Q: The target is ribosomal silencing factor RsfS from Thermodesulfobacteriota: MESKVLAEIILKLLEDKKAENIVLIDVKDKVDYADYFIICSTHSTKHTQGLSDYILFELEKIGIKPLGIEGAELGQWIILDFDSVIVHLFYEPIRQVYALEDLWMDFPLPRKQAQEPYLLDTQEEF

The starting minibinder is: SQKEYNELMIQLLTIFLRFLLRQLAHMIRKAIEENGYINEEARKKIERLMREIMKVIRAIQELAQ

A: All structures and binding changes here are computed predictions, not laboratory measurements.

Q: The first trial takes this design as the template. Binder Arg18 touches target Glu70, Phe19 touches target Tyr33, Ile79, Asp81 and Ile86, and Leu20 touches Tyr33. After R18H, F19M and L20H, how well does it bind?

A: Far less well, the predictions say. Both histidines keep their partners, but Met19 loses Asp81 and Ile86. The missing ring may matter, though no replacement is isolated.

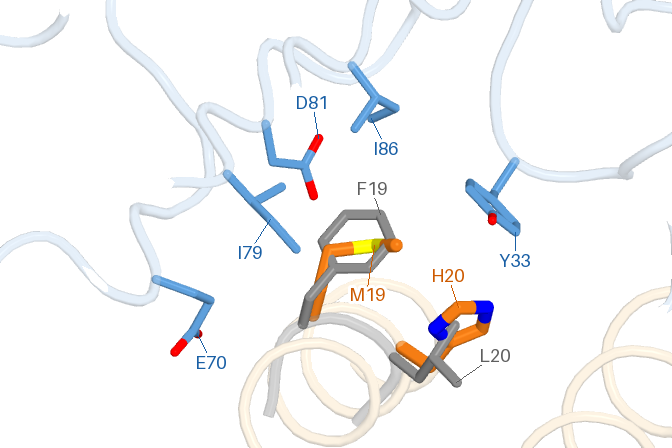
F19M and L20H near target Tyr33 and Ile79, with old side chains gray, new ones orange and target residues blue. Throughout, dashed lines are the polar contacts of just the one model drawn; only those that persist from model to model count as bonds in the text.

Q: F19W alone enlarges that ring. Is binding less or more avid than the template's?

A: Much less avid in the prediction, with no reliable placement. The pocket probably cannot accommodate tryptophan.

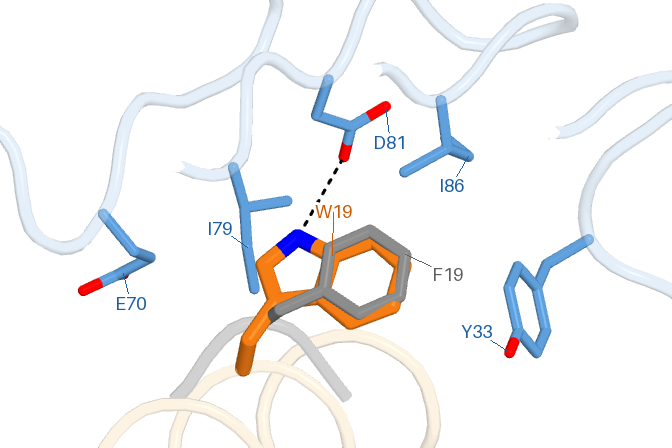
F19W among target Tyr33, Ile79, Asp81 and Ile86.

Q: Binder Leu12 and Phe16 meet target Trp77, Leu12 also meets target Ile94, and Glu4 has no steady partner. Briefly: E4Q, L12R, F16L and binding?

A: Predicted binding is severely impaired. Arg12 adds target Tyr98, but the binder shifts and its His26 loses a hydrogen bond to target Asp83. A charge may suit the hydrophobic patch poorly.

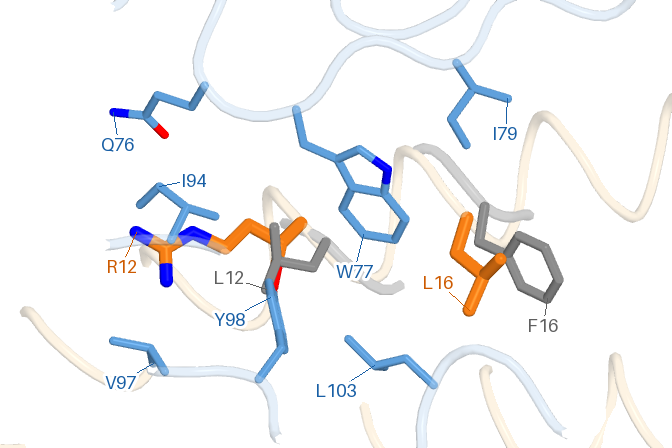
L12R and F16L near target Trp77, Ile94 and Tyr98.

Q: Binder Arg48 forms a salt bridge with target Asp32. How is binding after R48V?

A: Predicted to be weaker. Valine only grazes Asp32, and the lost charge pairing is the likely cost.

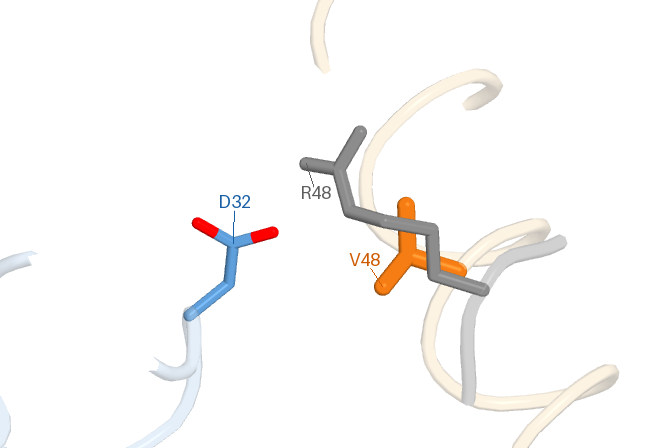
R48V beside target Asp32.

Q: Binder Leu49 rests against target Tyr33. Does L49W bind less or more avidly?

A: Far less avidly, as modelled. No dependable complex emerges, perhaps because tryptophan crowds Tyr33.

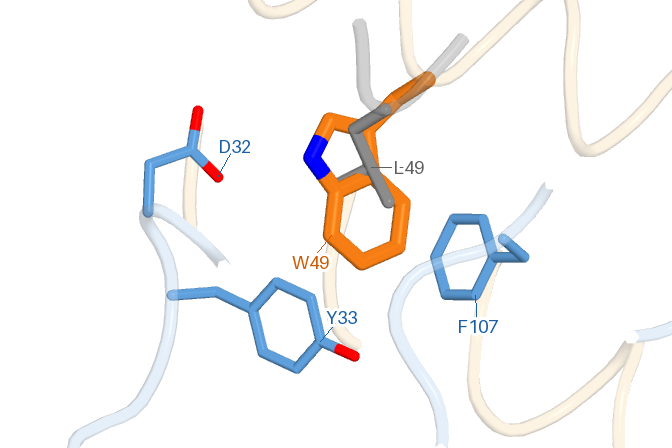
L49W near target Asp32, Tyr33 and Phe107.

Q: Binder Lys30 has no lasting target contact. What does K30R do?

A: It improves predicted binding and enters the template. Arg30 forms a salt bridge with target Asp83, plausibly through its longer reach. The binder shifts, losing the His26 hydrogen bond and bringing its Glu52 near target Asp106.

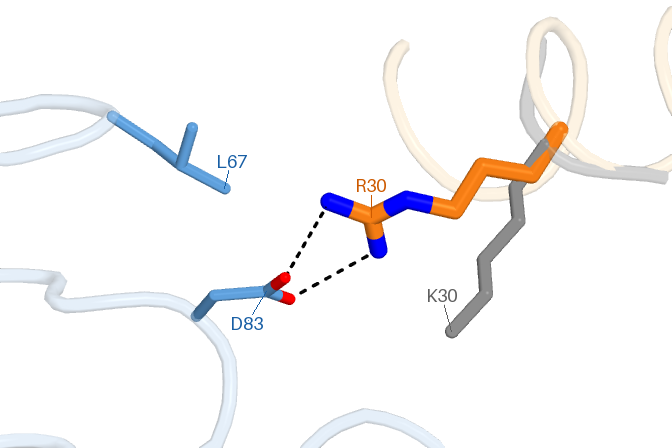
K30R near target Leu67 and Asp83.

Q: Binder Gln2 lacks a steady partner, Leu12 meets target Trp77 and Ile94, and Lys45 meets target Asp32. How is binding after Q2H, L12A and K45E?

A: Expected to be much weaker. Ala12 loses Ile94, Glu45 puts a like charge beside Asp32, and binder Tyr5 and Met9 lose contacts as the pose moves. Lost packing and repulsion may both contribute.

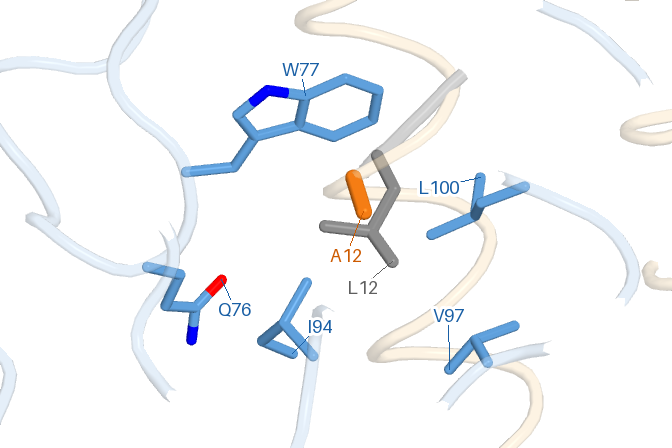
L12A near target Trp77 and Ile94.

Q: With K45N alone, beside target Asp32, is binding less or more avid?

A: Less avid, by prediction. Asparagine still touches Asp32, suggesting that lysine's positive charge is what helps.

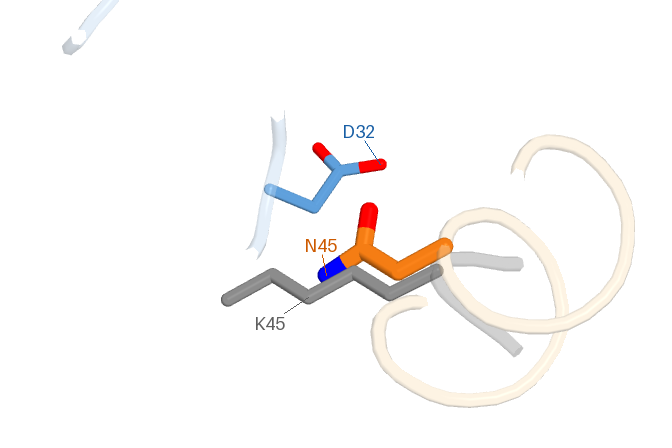
K45N beside target Asp32.

Q: Binder Glu4 now grazes target Asp121, Leu20 meets target Tyr33, and Arg48 pairs with target Asp32. Briefly: E4Q, L20M and R48W?

A: They greatly impair modelled binding. The pose shifts, and Gln4 and Met20 hold no steady contacts. Trp48 lies against target Val31, Asp32 and Tyr33, which may not repay the lost salt bridge.

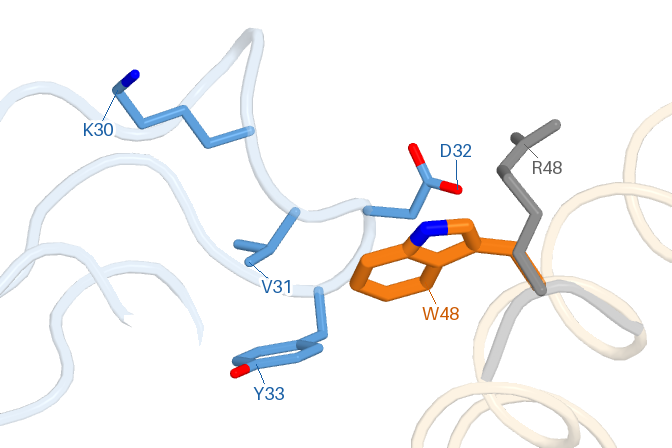
R48W near target Val31, Asp32 and Tyr33.

Q: Binder Ala59 has no consistent partner. How is binding after A59K?

A: Predicted to be about the same, so the template stands. Lysine only brushes target Leu103, probably from the interface's rim.

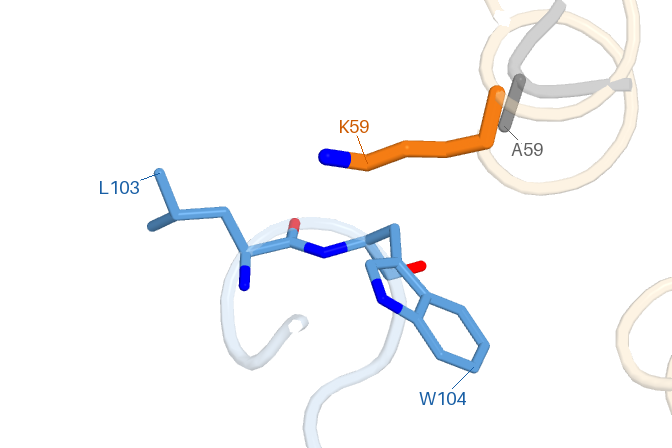
A59K near target Leu103 and Trp104.

Q: Binder Phe19, in its pocket, shares target Tyr33 with Leu20 and Gln23, and Gln23 hydrogen-bonds to target Asp81. Do F19I, L20E and Q23V make binding less or more avid?

A: Far less avid, with no credible docking predicted. Losing the ring, losing the hydrogen bond and adding an acid near target aspartates could each hurt.

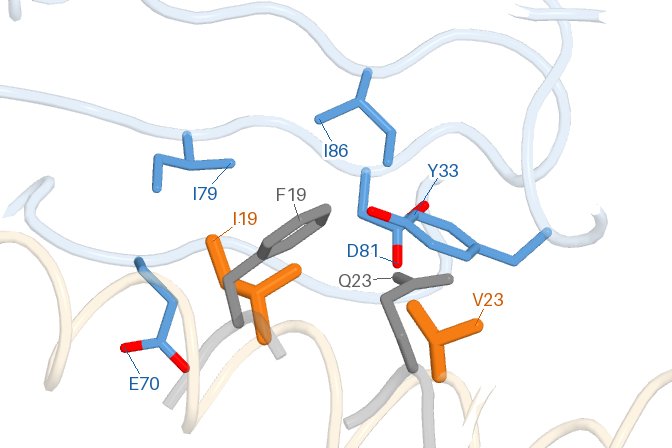
F19I and Q23V near target Tyr33, Ile79 and Asp81.

Q: Binder Tyr5 and Gln23 hydrogen-bond to target Glu101 and Asp81 respectively, and binder Glu52 sits near target Asp106. What do Y5R, Q23K and E52L do?

A: They improve computed binding, and all three join the template. In a shifted pose, Lys23 forms salt bridges with target Asp81 and Asp83 and hydrogen-bonds to the target backbone at Tyr33 and Asp83. Arg5 has no steady partner, Leu52 skims Asp106, and binder Leu13 gains target Leu103. Charge pairing and relieved repulsion are both plausible causes.

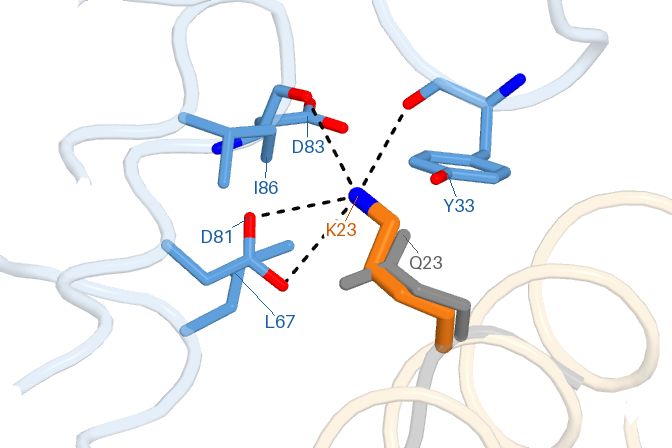
Q23K among target Tyr33, Asp81 and Asp83.

Q: How is binding after K23W replaces that bridging lysine?

A: Predicted to be far weaker, with no trustworthy pose. Tryptophan cannot form those salt bridges and is probably too bulky.

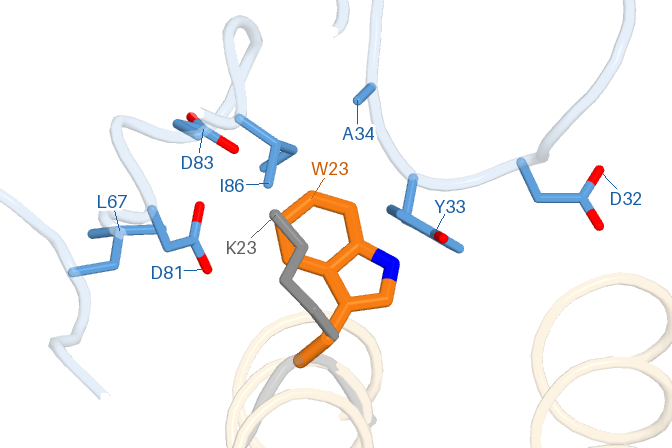
K23W laid onto the earlier design's pose, near target Tyr33, Asp81 and Asp83.

Q: Binder Leu12 touches target Trp77 and Ile94, Phe16 touches target Trp77 and Phe107, and Ala59 now touches target Leu103. Is the L12I, F16V, A59G variant less or more avid?

A: Less avid, as modelled. Ile12 adds target Val97, Val16 trades Phe107 for target Met105, and Gly59 merely grazes target Trp104. Reduced aromatic packing or poorer helix formers could be responsible.

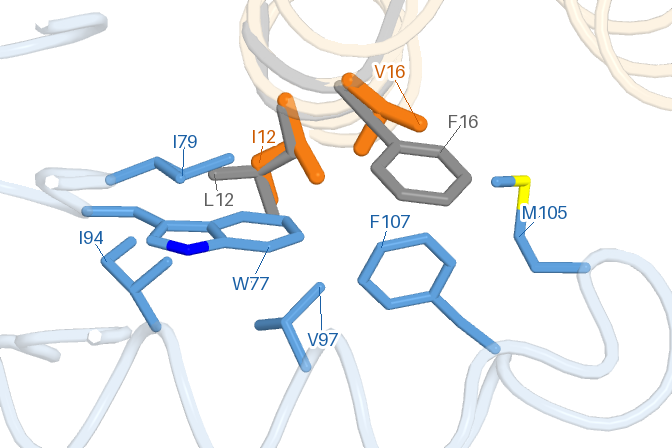
L12I and F16V near target Trp77, Val97, Met105 and Phe107.

Q: Briefly: F16Y, at that same contact with target Trp77 and Phe107?

A: No clear predicted effect. Tyr16 keeps Trp77 and swaps Phe107 for target Leu103, hydrogen-bonding to its backbone, apparently an even trade. The template keeps phenylalanine.

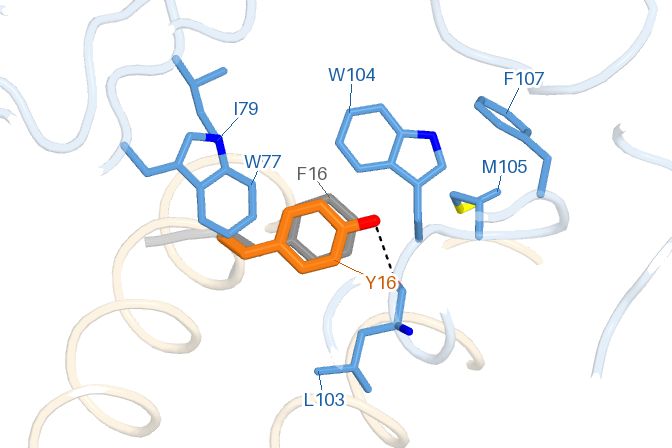
F16Y near target Trp77, Leu103 and Phe107.

Q: Binder Leu13 leans on target Leu103. How is binding after L13F?

A: Expected to be about as before, so leucine stays. The ring meets target Trp104 instead, perhaps an equivalent hydrophobic contact.

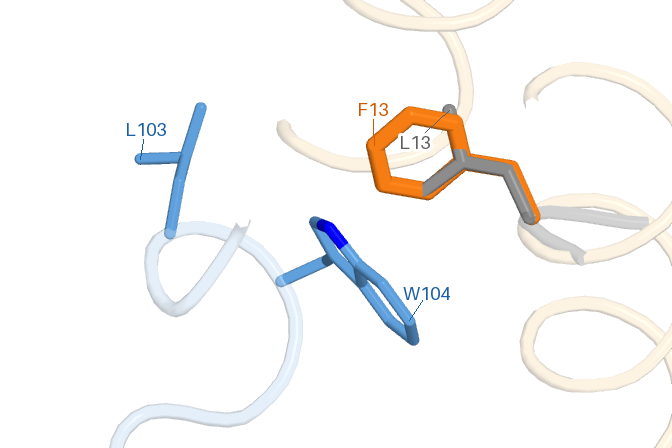
L13F beside target Leu103 and Trp104.

Q: Binder His26 touches target Leu67, Arg48 pairs with target Asp32, and Leu52 skims target Asp106. Do H26M, R48N and L52F make binding less or more avid?

A: About equally avid in the prediction, leaving the template unchanged. Met26 and Asn48 scarcely reach their partners, while Phe52 settles against target Leu103 and Trp104, possibly offsetting the lost salt bridge.

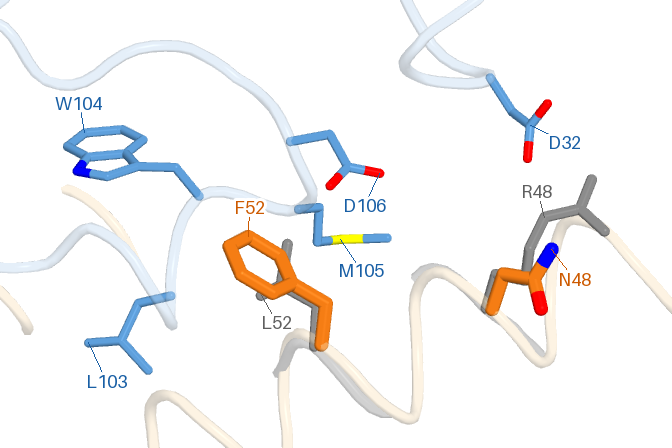
L52F and R48N near target Asp32, Leu103 and Trp104.

Q: Binder Lys23 pairs with target Asp81 and Asp83. Briefly: K23D and binding?

A: It sharply impairs predicted binding, leaving the placement uncertain. An acid facing two aspartates is probably repelled.

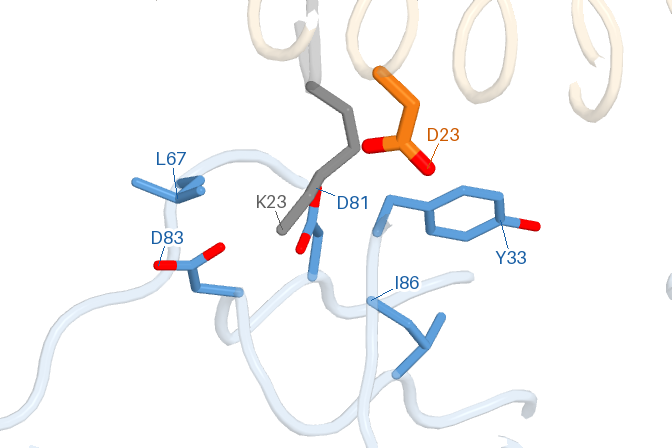
K23D near target Tyr33, Asp81 and Asp83.

Q: Binder Ala59 rests on target Leu103. How is binding after A59D?

A: Predicted to be much the same, so alanine stays. Aspartate hardly reaches Leu103, and tolerance of either charge suggests an exposed position.

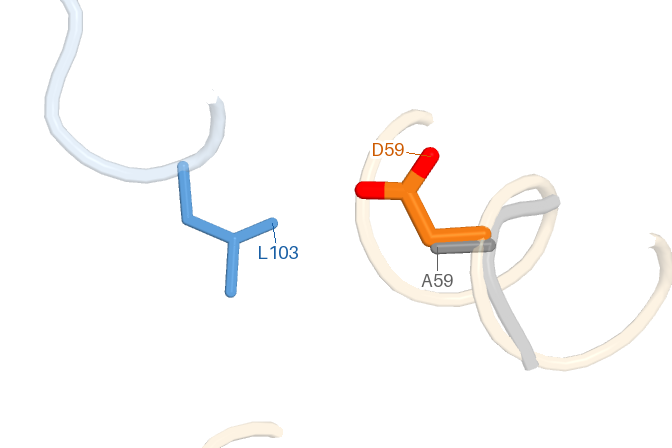
A59D beside target Leu103.

Q: Which design is best overall?

A: The template carrying Y5R, Q23K, K30R and E52L, predicted to bind far better than the start, with a confidently modelled interface: SQKERNELMIQLLTIFLRFLLRKLAHMIRRAIEENGYINEEARKKIERLMRLIMKVIRAIQELAQ

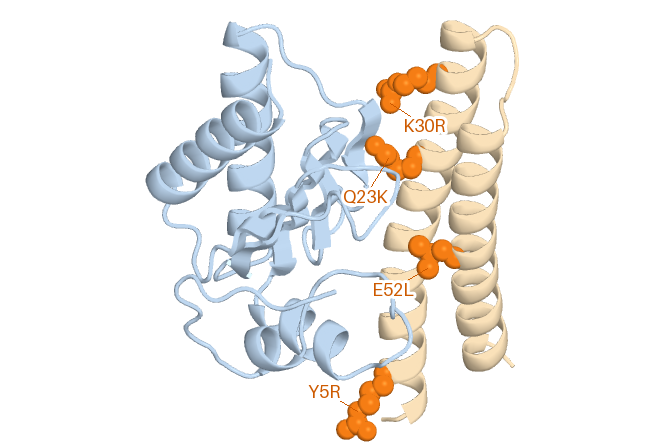
The final complex, with the target pale blue, the binder pale orange and side chains differing from the start as orange spheres.

Q: What does this target want from a binder?

A: The predictions favor hydrophobic packing bordered by positive charge. On the binder's first helix, they favor Phe19 against target Tyr33, Ile79 and Ile86, with leucine at 12 and phenylalanine or tyrosine at 16 against target Trp77, though position 12 changes only alongside others. Binder Arg22 pairs with target Glu70 but is never varied.

They also favor binder Lys23 and Arg30 facing target Asp81 and Asp83, and Lys45 and Arg48 on the second helix facing target Asp32. Binder positions 13 and 59 allow some latitude. The predictions argue against tryptophan at 19, 23 or 49, acids facing the target's aspartates, and giving up a salt bridge without a compensating contact.